The starting design was a 64-residue minibinder of three helices, modelled with its second and third helices lying against a bacterial arginine repressor. All structures and outcomes described here were predicted by computation, and none was measured in an experiment.

Target sequence: MTKPKTISGKDTKTLIEALRMILQSNTVGTQEEIKLALEELGHEVNQSKISRLLRRLGAVKTTNERRQTIYTLPIDPAPPASKSIMSELITSIHTNESLIVIHTNPGSASLIGRLLDHHREPLMILGTVAGDDTVFIAPQSVKKIMKTLQLIQTFLAQMT

Starting binder sequence: SSEAYIEAMRRELERLLREAIREVKSPKDRKFLETLLFILRETEADEGMMRAIYRLVMKVIRQQ

Binder residues F32, I39, M49, A52, I53, L56 and V60 covered a hydrophobic patch formed by target I85, L89, L111, L115 and M159. Along one edge, binder T35 and F38 rested against target H118. Elsewhere on the rim, binder K59 formed a salt bridge with target E88, and binder K28 donated a hydrogen bond to the backbone of target Q158. This design was the first parent sequence, a term used here for the best design so far, from which each variant was made and against which it was judged.

## Variant 1

The changes F32L and R62E were together predicted to be deleterious. The smaller leucine kept the phenylalanine's contacts with target I85 and M159, while E62 in helix 3 only grazed target P80. The binder shifted, bringing its first helix against target V60, T62 and P74. Either the lost ring or the reversed charge could have been responsible.

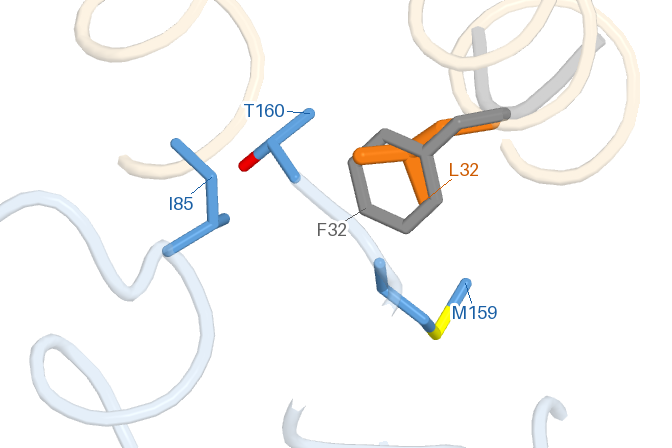
F32L beside target I85, M159 and T160, with the old binder laid onto the new pose; the old side chain is gray, the new one orange and the target residues blue. These views use one predicted model apiece and draw its polar contacts as dashes; the text goes by what most predictions agree on, which may be fewer bonds.

## Variant 2

With T35E and I61L, the modelled interface improved. In helix 2, threonine had simply leaned on target H118, whereas glutamate reached target L115 and hydrogen-bonded to both H118 and H119. A carboxylate on a longer side chain is well suited to accepting bonds from neighboring histidines. Binder position 61 had no lasting target contact before or after, so T35E was the likelier contributor. Both changes entered the parent sequence.

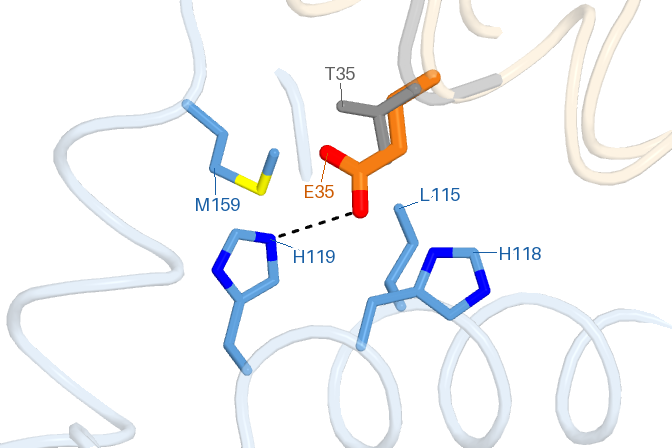
T35E with target L115, H118, H119 and M159.

## Variant 3

The calculation disfavored I39T combined with A52L. Binder I39 had lain among target L111, R114, L115 and H118, and threonine replaced all that packing with a hydrogen bond to R114. In helix 3, L52 kept target L89 and L111 but exchanged S108 for I85. The binder adopted a different pose, perhaps because one helix had lost nonpolar surface while the other had gained bulk.

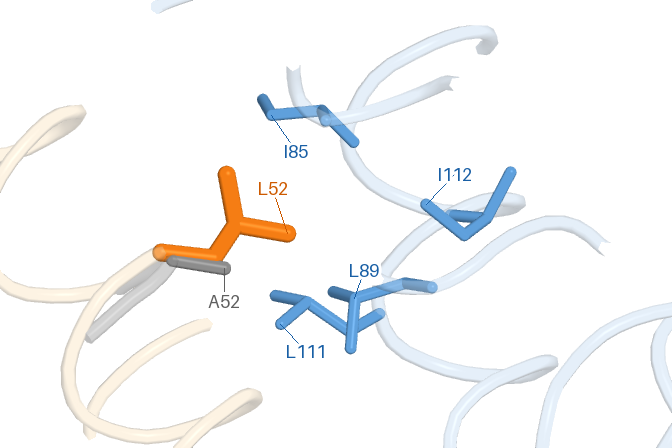
A52L among target I85, L89, L111 and I112, with the old binder superposed on the new pose.

## Variant 4

L56N and K59Y were predicted to destabilize the complex severely. Binder L56 had nestled against target I85, M86 and L89, and K59 had paired with target E88. The variant could not be placed reliably, so its contacts were unknown. A polar amide on a hydrophobic patch was a plausible cause, although the bulky tyrosine may have contributed.

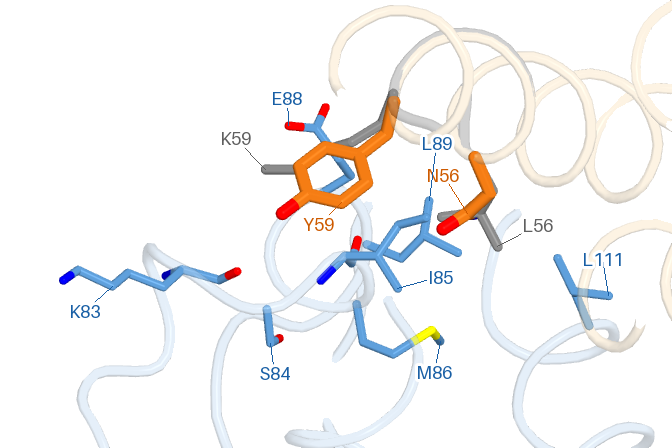
L56N and K59Y laid onto the parent's pose, near target I85, M86, E88 and L89.

## Variant 5

The pair F32Y and G48D was strongly disfavored, and no dependable binding geometry emerged. Tyrosine added a hydroxyl to a ring that had contacted nonpolar target I85 and M159. Aspartate added bulk and charge where binder G48 had just brushed target G107. Either group might have been hard to accommodate.

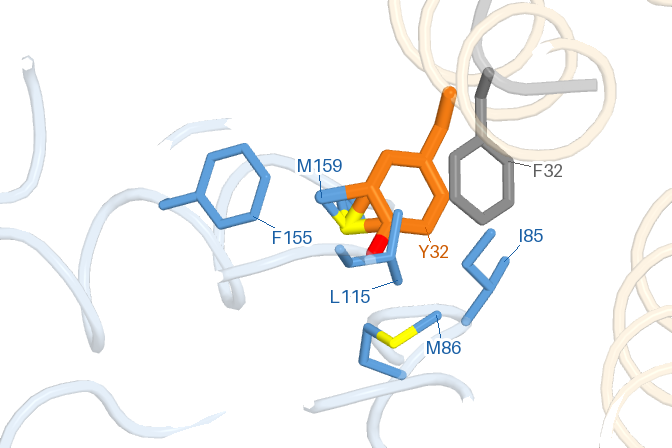
F32Y with target I85, M86, L115, F155 and M159.

## Variant 6

A variant carrying E35I and D46N was predicted to bind more weakly. Isoleucine touched target H118 but could not reproduce the glutamate's hydrogen bonds to H118 and H119, and binder I39 also lost contact with H118. N46, in a binder loop, only skimmed target S110. The missing hydrogen bonds offered the simplest explanation.

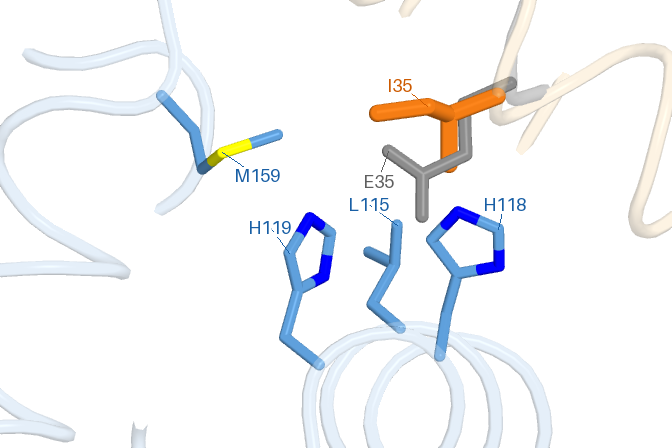
E35I facing target L115, H118, H119 and M159.

## Variant 7

On its own, L56E was predicted to be highly deleterious. Leucine had packed against target I85, M86 and L89, and with glutamate there the binder had no convincing placement. Burying a carboxylate among such residues would strip away its water without supplying a polar partner. This single change supported a need for a hydrophobic side chain at position 56, consistent with variant 4.

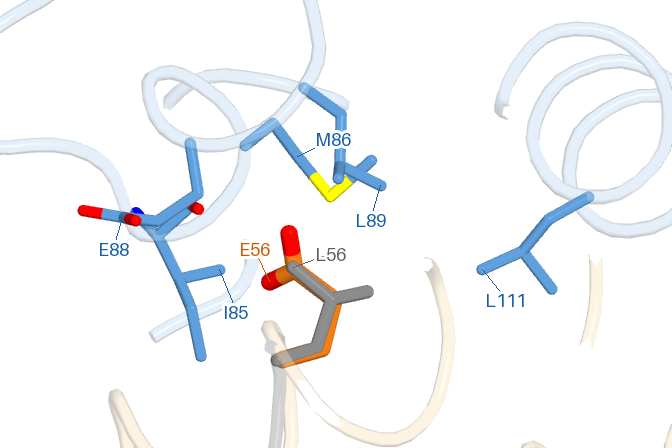
L56E laid onto the parent's pose, with target I85, M86, E88, L89 and L111.

## Variant 8

The modelled interface deteriorated with F32I and K59V. Isoleucine kept target I85 but traded M159 for M86, and valine touched target E88 without the lysine's salt bridge. As the binder shifted, its D29 gained a hydrogen bond to the backbone of target I85, while its K28 lost the bond to target Q158. Both new side chains branch close to the backbone, which can suit a helix poorly, but their effects were not separated.

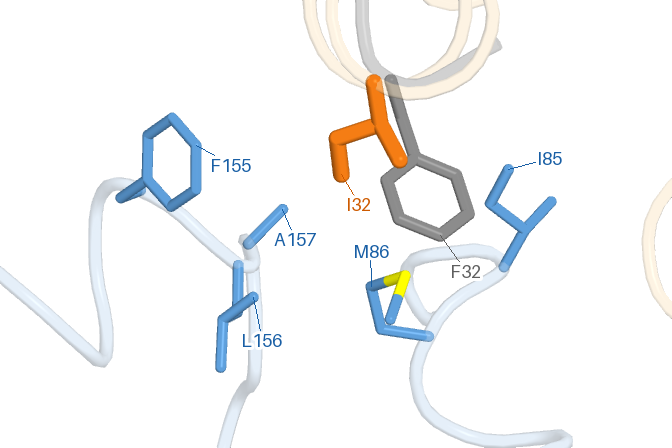
F32I near target I85, M86 and F155, with the old binder superposed on the new pose.

## Variant 9

Together, K28V, E35H and I53L were predicted to destabilize the complex. Valine gave up the lysine's hydrogen bond to target Q158. Histidine stayed against target L115 and H119 but bonded to the backbone of M159 in place of the target histidines. L53 preserved the contact with target L111. The binder shifted, and its I39, T43 and M49 parted from target L111, R114 and S110, respectively, suggesting that the lost polar bonds had helped to position it.

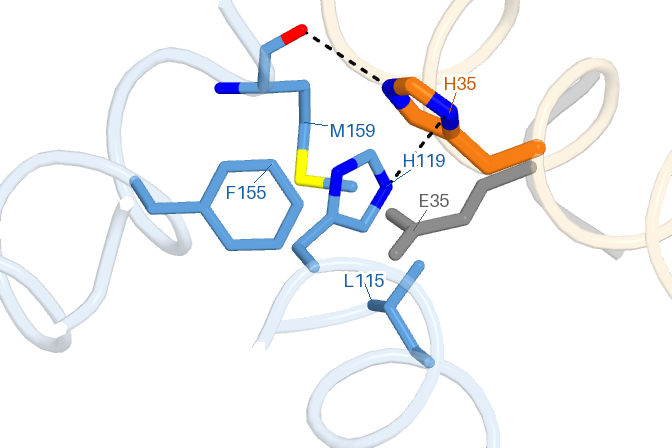
E35H near target L115, H119 and M159, with the old binder superposed on the new pose.

## Variant 10

F38H was predicted to be neutral. Histidine lay against target H118 as phenylalanine had, suggesting that a smaller, more polar ring sufficed at this edge of helix 2. Binder E42 gained a hydrogen bond to H118 without evident net benefit, and the parent sequence was retained.

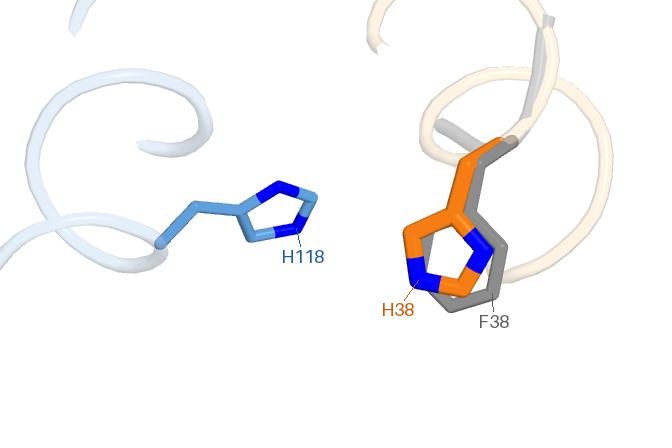
F38H next to target H118.

## Variant 11

The calculation strongly disfavored E35F with I39M, and yielded no trustworthy pose. Phenylalanine could not supply the glutamate's hydrogen bonds to target H118 and H119. Methionine, longer and more flexible than isoleucine, may also have fitted less well among target L111, R114 and L115. Hydrophobic character alone appeared insufficient on this face of helix 2.

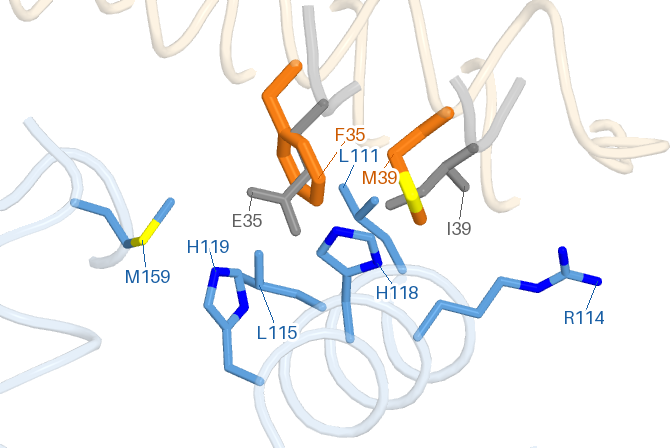
E35F and I39M with target L111, R114, L115, H118 and H119.

## Variant 12

The combination of D29S, Y54E and Q63R was predicted to be beneficial. Near the end of helix 3, glutamine had made no persistent contact, whereas arginine lay against target K83 and I85 and hydrogen-bonded to the K83 backbone. Arginine suits such a site because it has both a nonpolar stem and a hydrogen-donating tip. Binder position 29 still only grazed target T160, and position 54 remained off the interface. The contacts pointed to Q63R without isolating it, and all three changes joined the parent sequence.

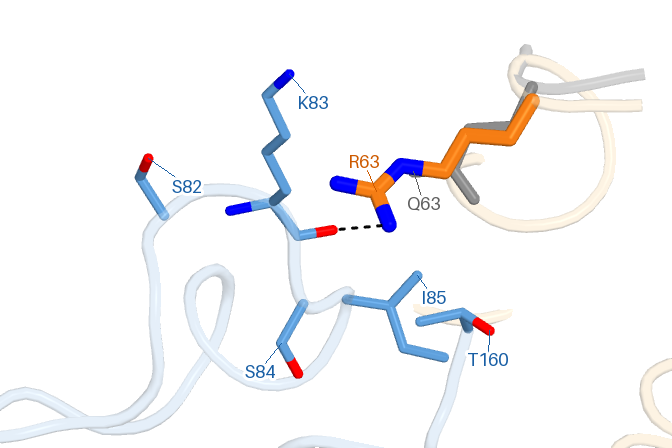
Q63R alongside target S82, K83, S84, I85 and T160.

## Variant 13

With E12N and E35T, the binder was predicted to bind more weakly. Position 12 in helix 1 had no stable target contact in either form. Restoring threonine at position 35 removed the hydrogen bonds to target H118 and H119, along with the contact between binder I39 and H118. This reversal strengthened the inference that glutamate had driven the gain in variant 2.

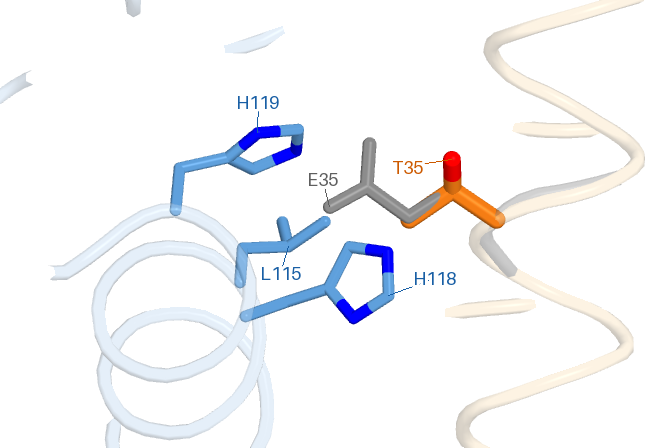
E35T near target L115, H118 and H119, with the old binder superposed on the new pose.

## Variant 14

The single change K59A was predicted to stabilize the complex. Alanine still contacted target I85 and E88, and although the lysine's salt bridge disappeared, binder R62 formed one with E88 instead. Shortening the side chain may have made room for that arginine, one helical turn away, and alanine also favors helix formation. K59A was carried into the parent sequence.

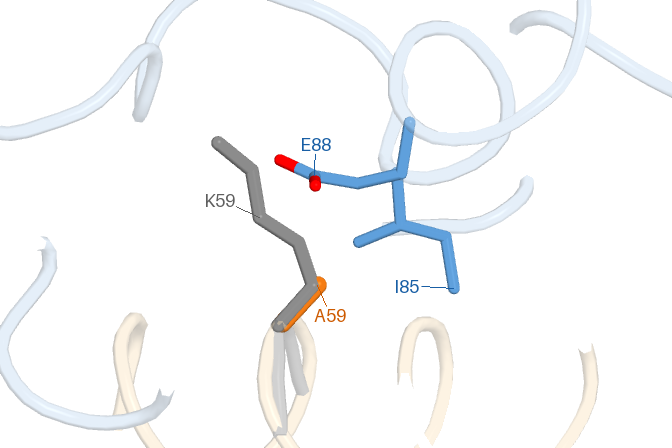
K59A beside target I85 and E88, with the old binder superposed on the new pose.

## Variant 15

M50I left the prediction essentially unchanged. Neither side chain at this helix 3 position engaged the target consistently, which probably explained why the hydrophobic exchange was tolerated. It was not adopted.

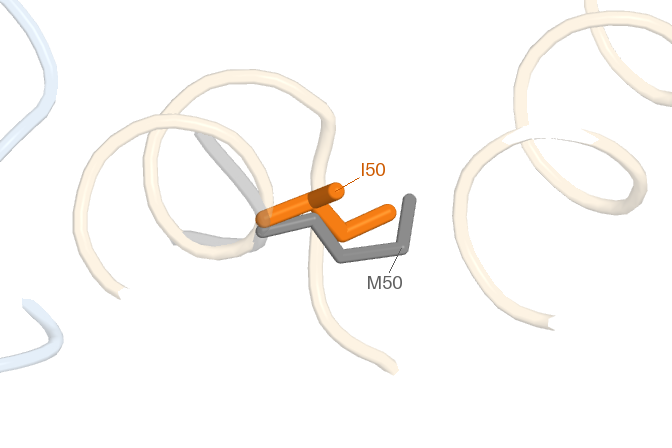
M50I, with no target residue close enough to be drawn.

## Variant 16

The calculation was indifferent to F38Y, and the parent sequence stood. Tyrosine maintained the contact with target H118. Together with F38H, this suggested that the position accepted rings of differing polarity.

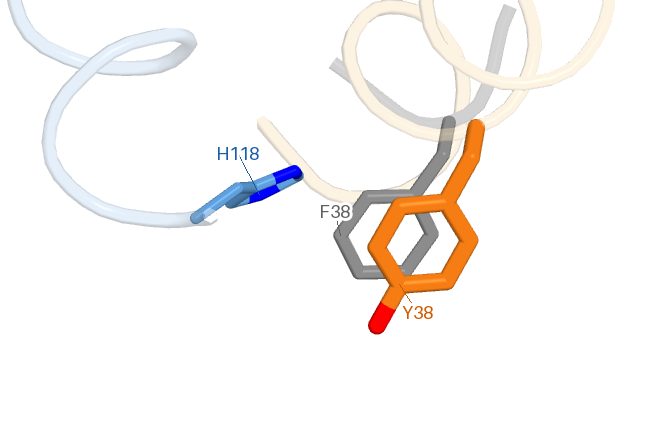
F38Y next to target H118.

## Variant 17

E12D and K31A were jointly predicted to be neutral. These positions, in helices 1 and 2, lacked stable target contacts before and after. Binder L56 picked up a contact with target I85, but no overall advantage followed and neither change was kept.

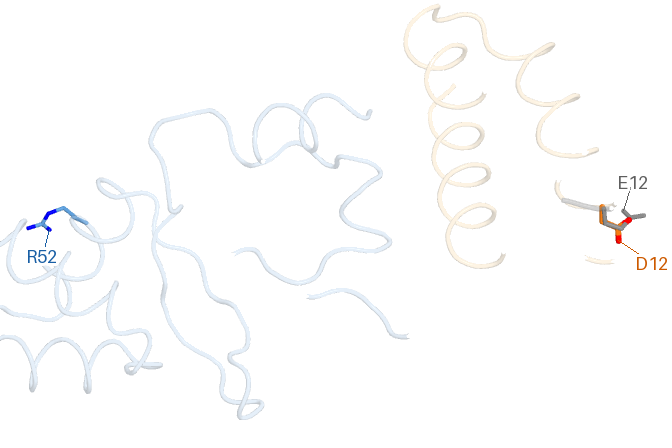
E12D with target R52.

## Variant 18

Y5F, L13V and E34K were, as a set, neither favored nor disfavored. None of these positions held a lasting target contact. Binder E35, next to the charge reversal, lost its hydrogen bond to target H118 but kept the one to H119, which may have been enough. The changes were not retained.

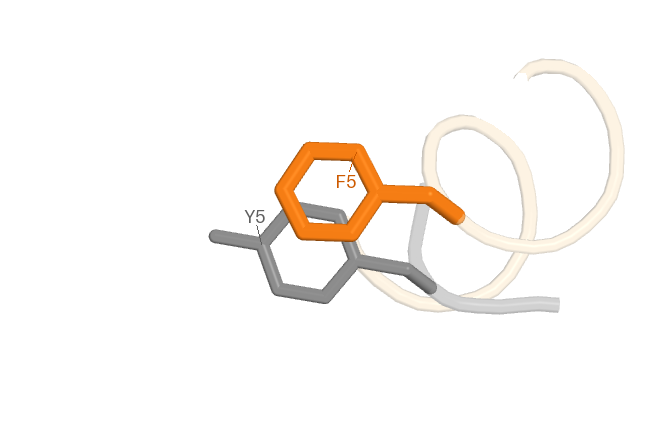
Y5F, with no target residue close enough to be drawn.

## The final design and the target's preferences

The best design was variant 14, which carried D29S, T35E, Y54E, K59A, I61L and Q63R and was strongly favored over the starting design by the calculation.

Final binder sequence: SSEAYIEAMRRELERLLREAIREVKSPKSRKFLEELLFILRETEADEGMMRAIERLVMAVLRRQ

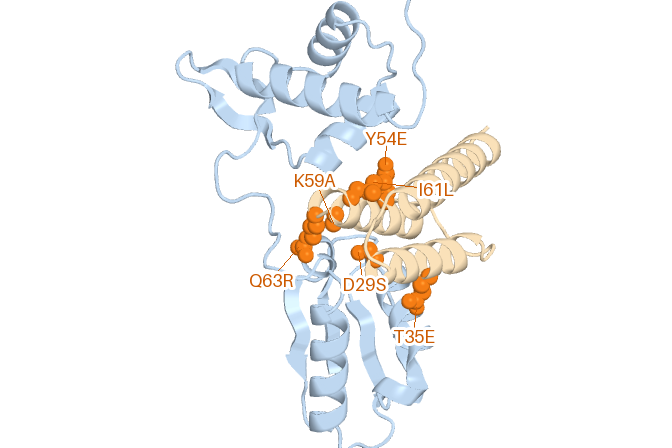
The whole final complex, with the target in pale blue, the binder in pale orange and side chains that differ from the start as orange spheres.

The predictions favored a hydrophobic center. The clearest case was binder L56, against target M86 and L89. Binder F32 covered target I85, L115 and M159, while I39, M49, A52 and I53 gathered around target L111. Every variant that altered F32, I39 or the small A52 fared worse, although each carried more than one change.

Around this center, the calculation preferred polar side chains with enough reach: glutamate at binder position 35 for target H118 and H119, arginine at 63 for the backbone of target K83 and S84, and arginine at 62 for target E88, with a small alanine at 59. In the final model, binder R55 also paired with target E88, E42 paired with target R114, and K28 bonded to the backbone of target Q158. Binder position 38 accepted each ring tried.

The predictions argued most strongly against placing charge at position 56, and probably other polar groups in the hydrophobic center. They also disfavored every variant that replaced E35, whether with threonine, histidine or a nonpolar residue. Changes confined to positions away from the interface made little computed difference.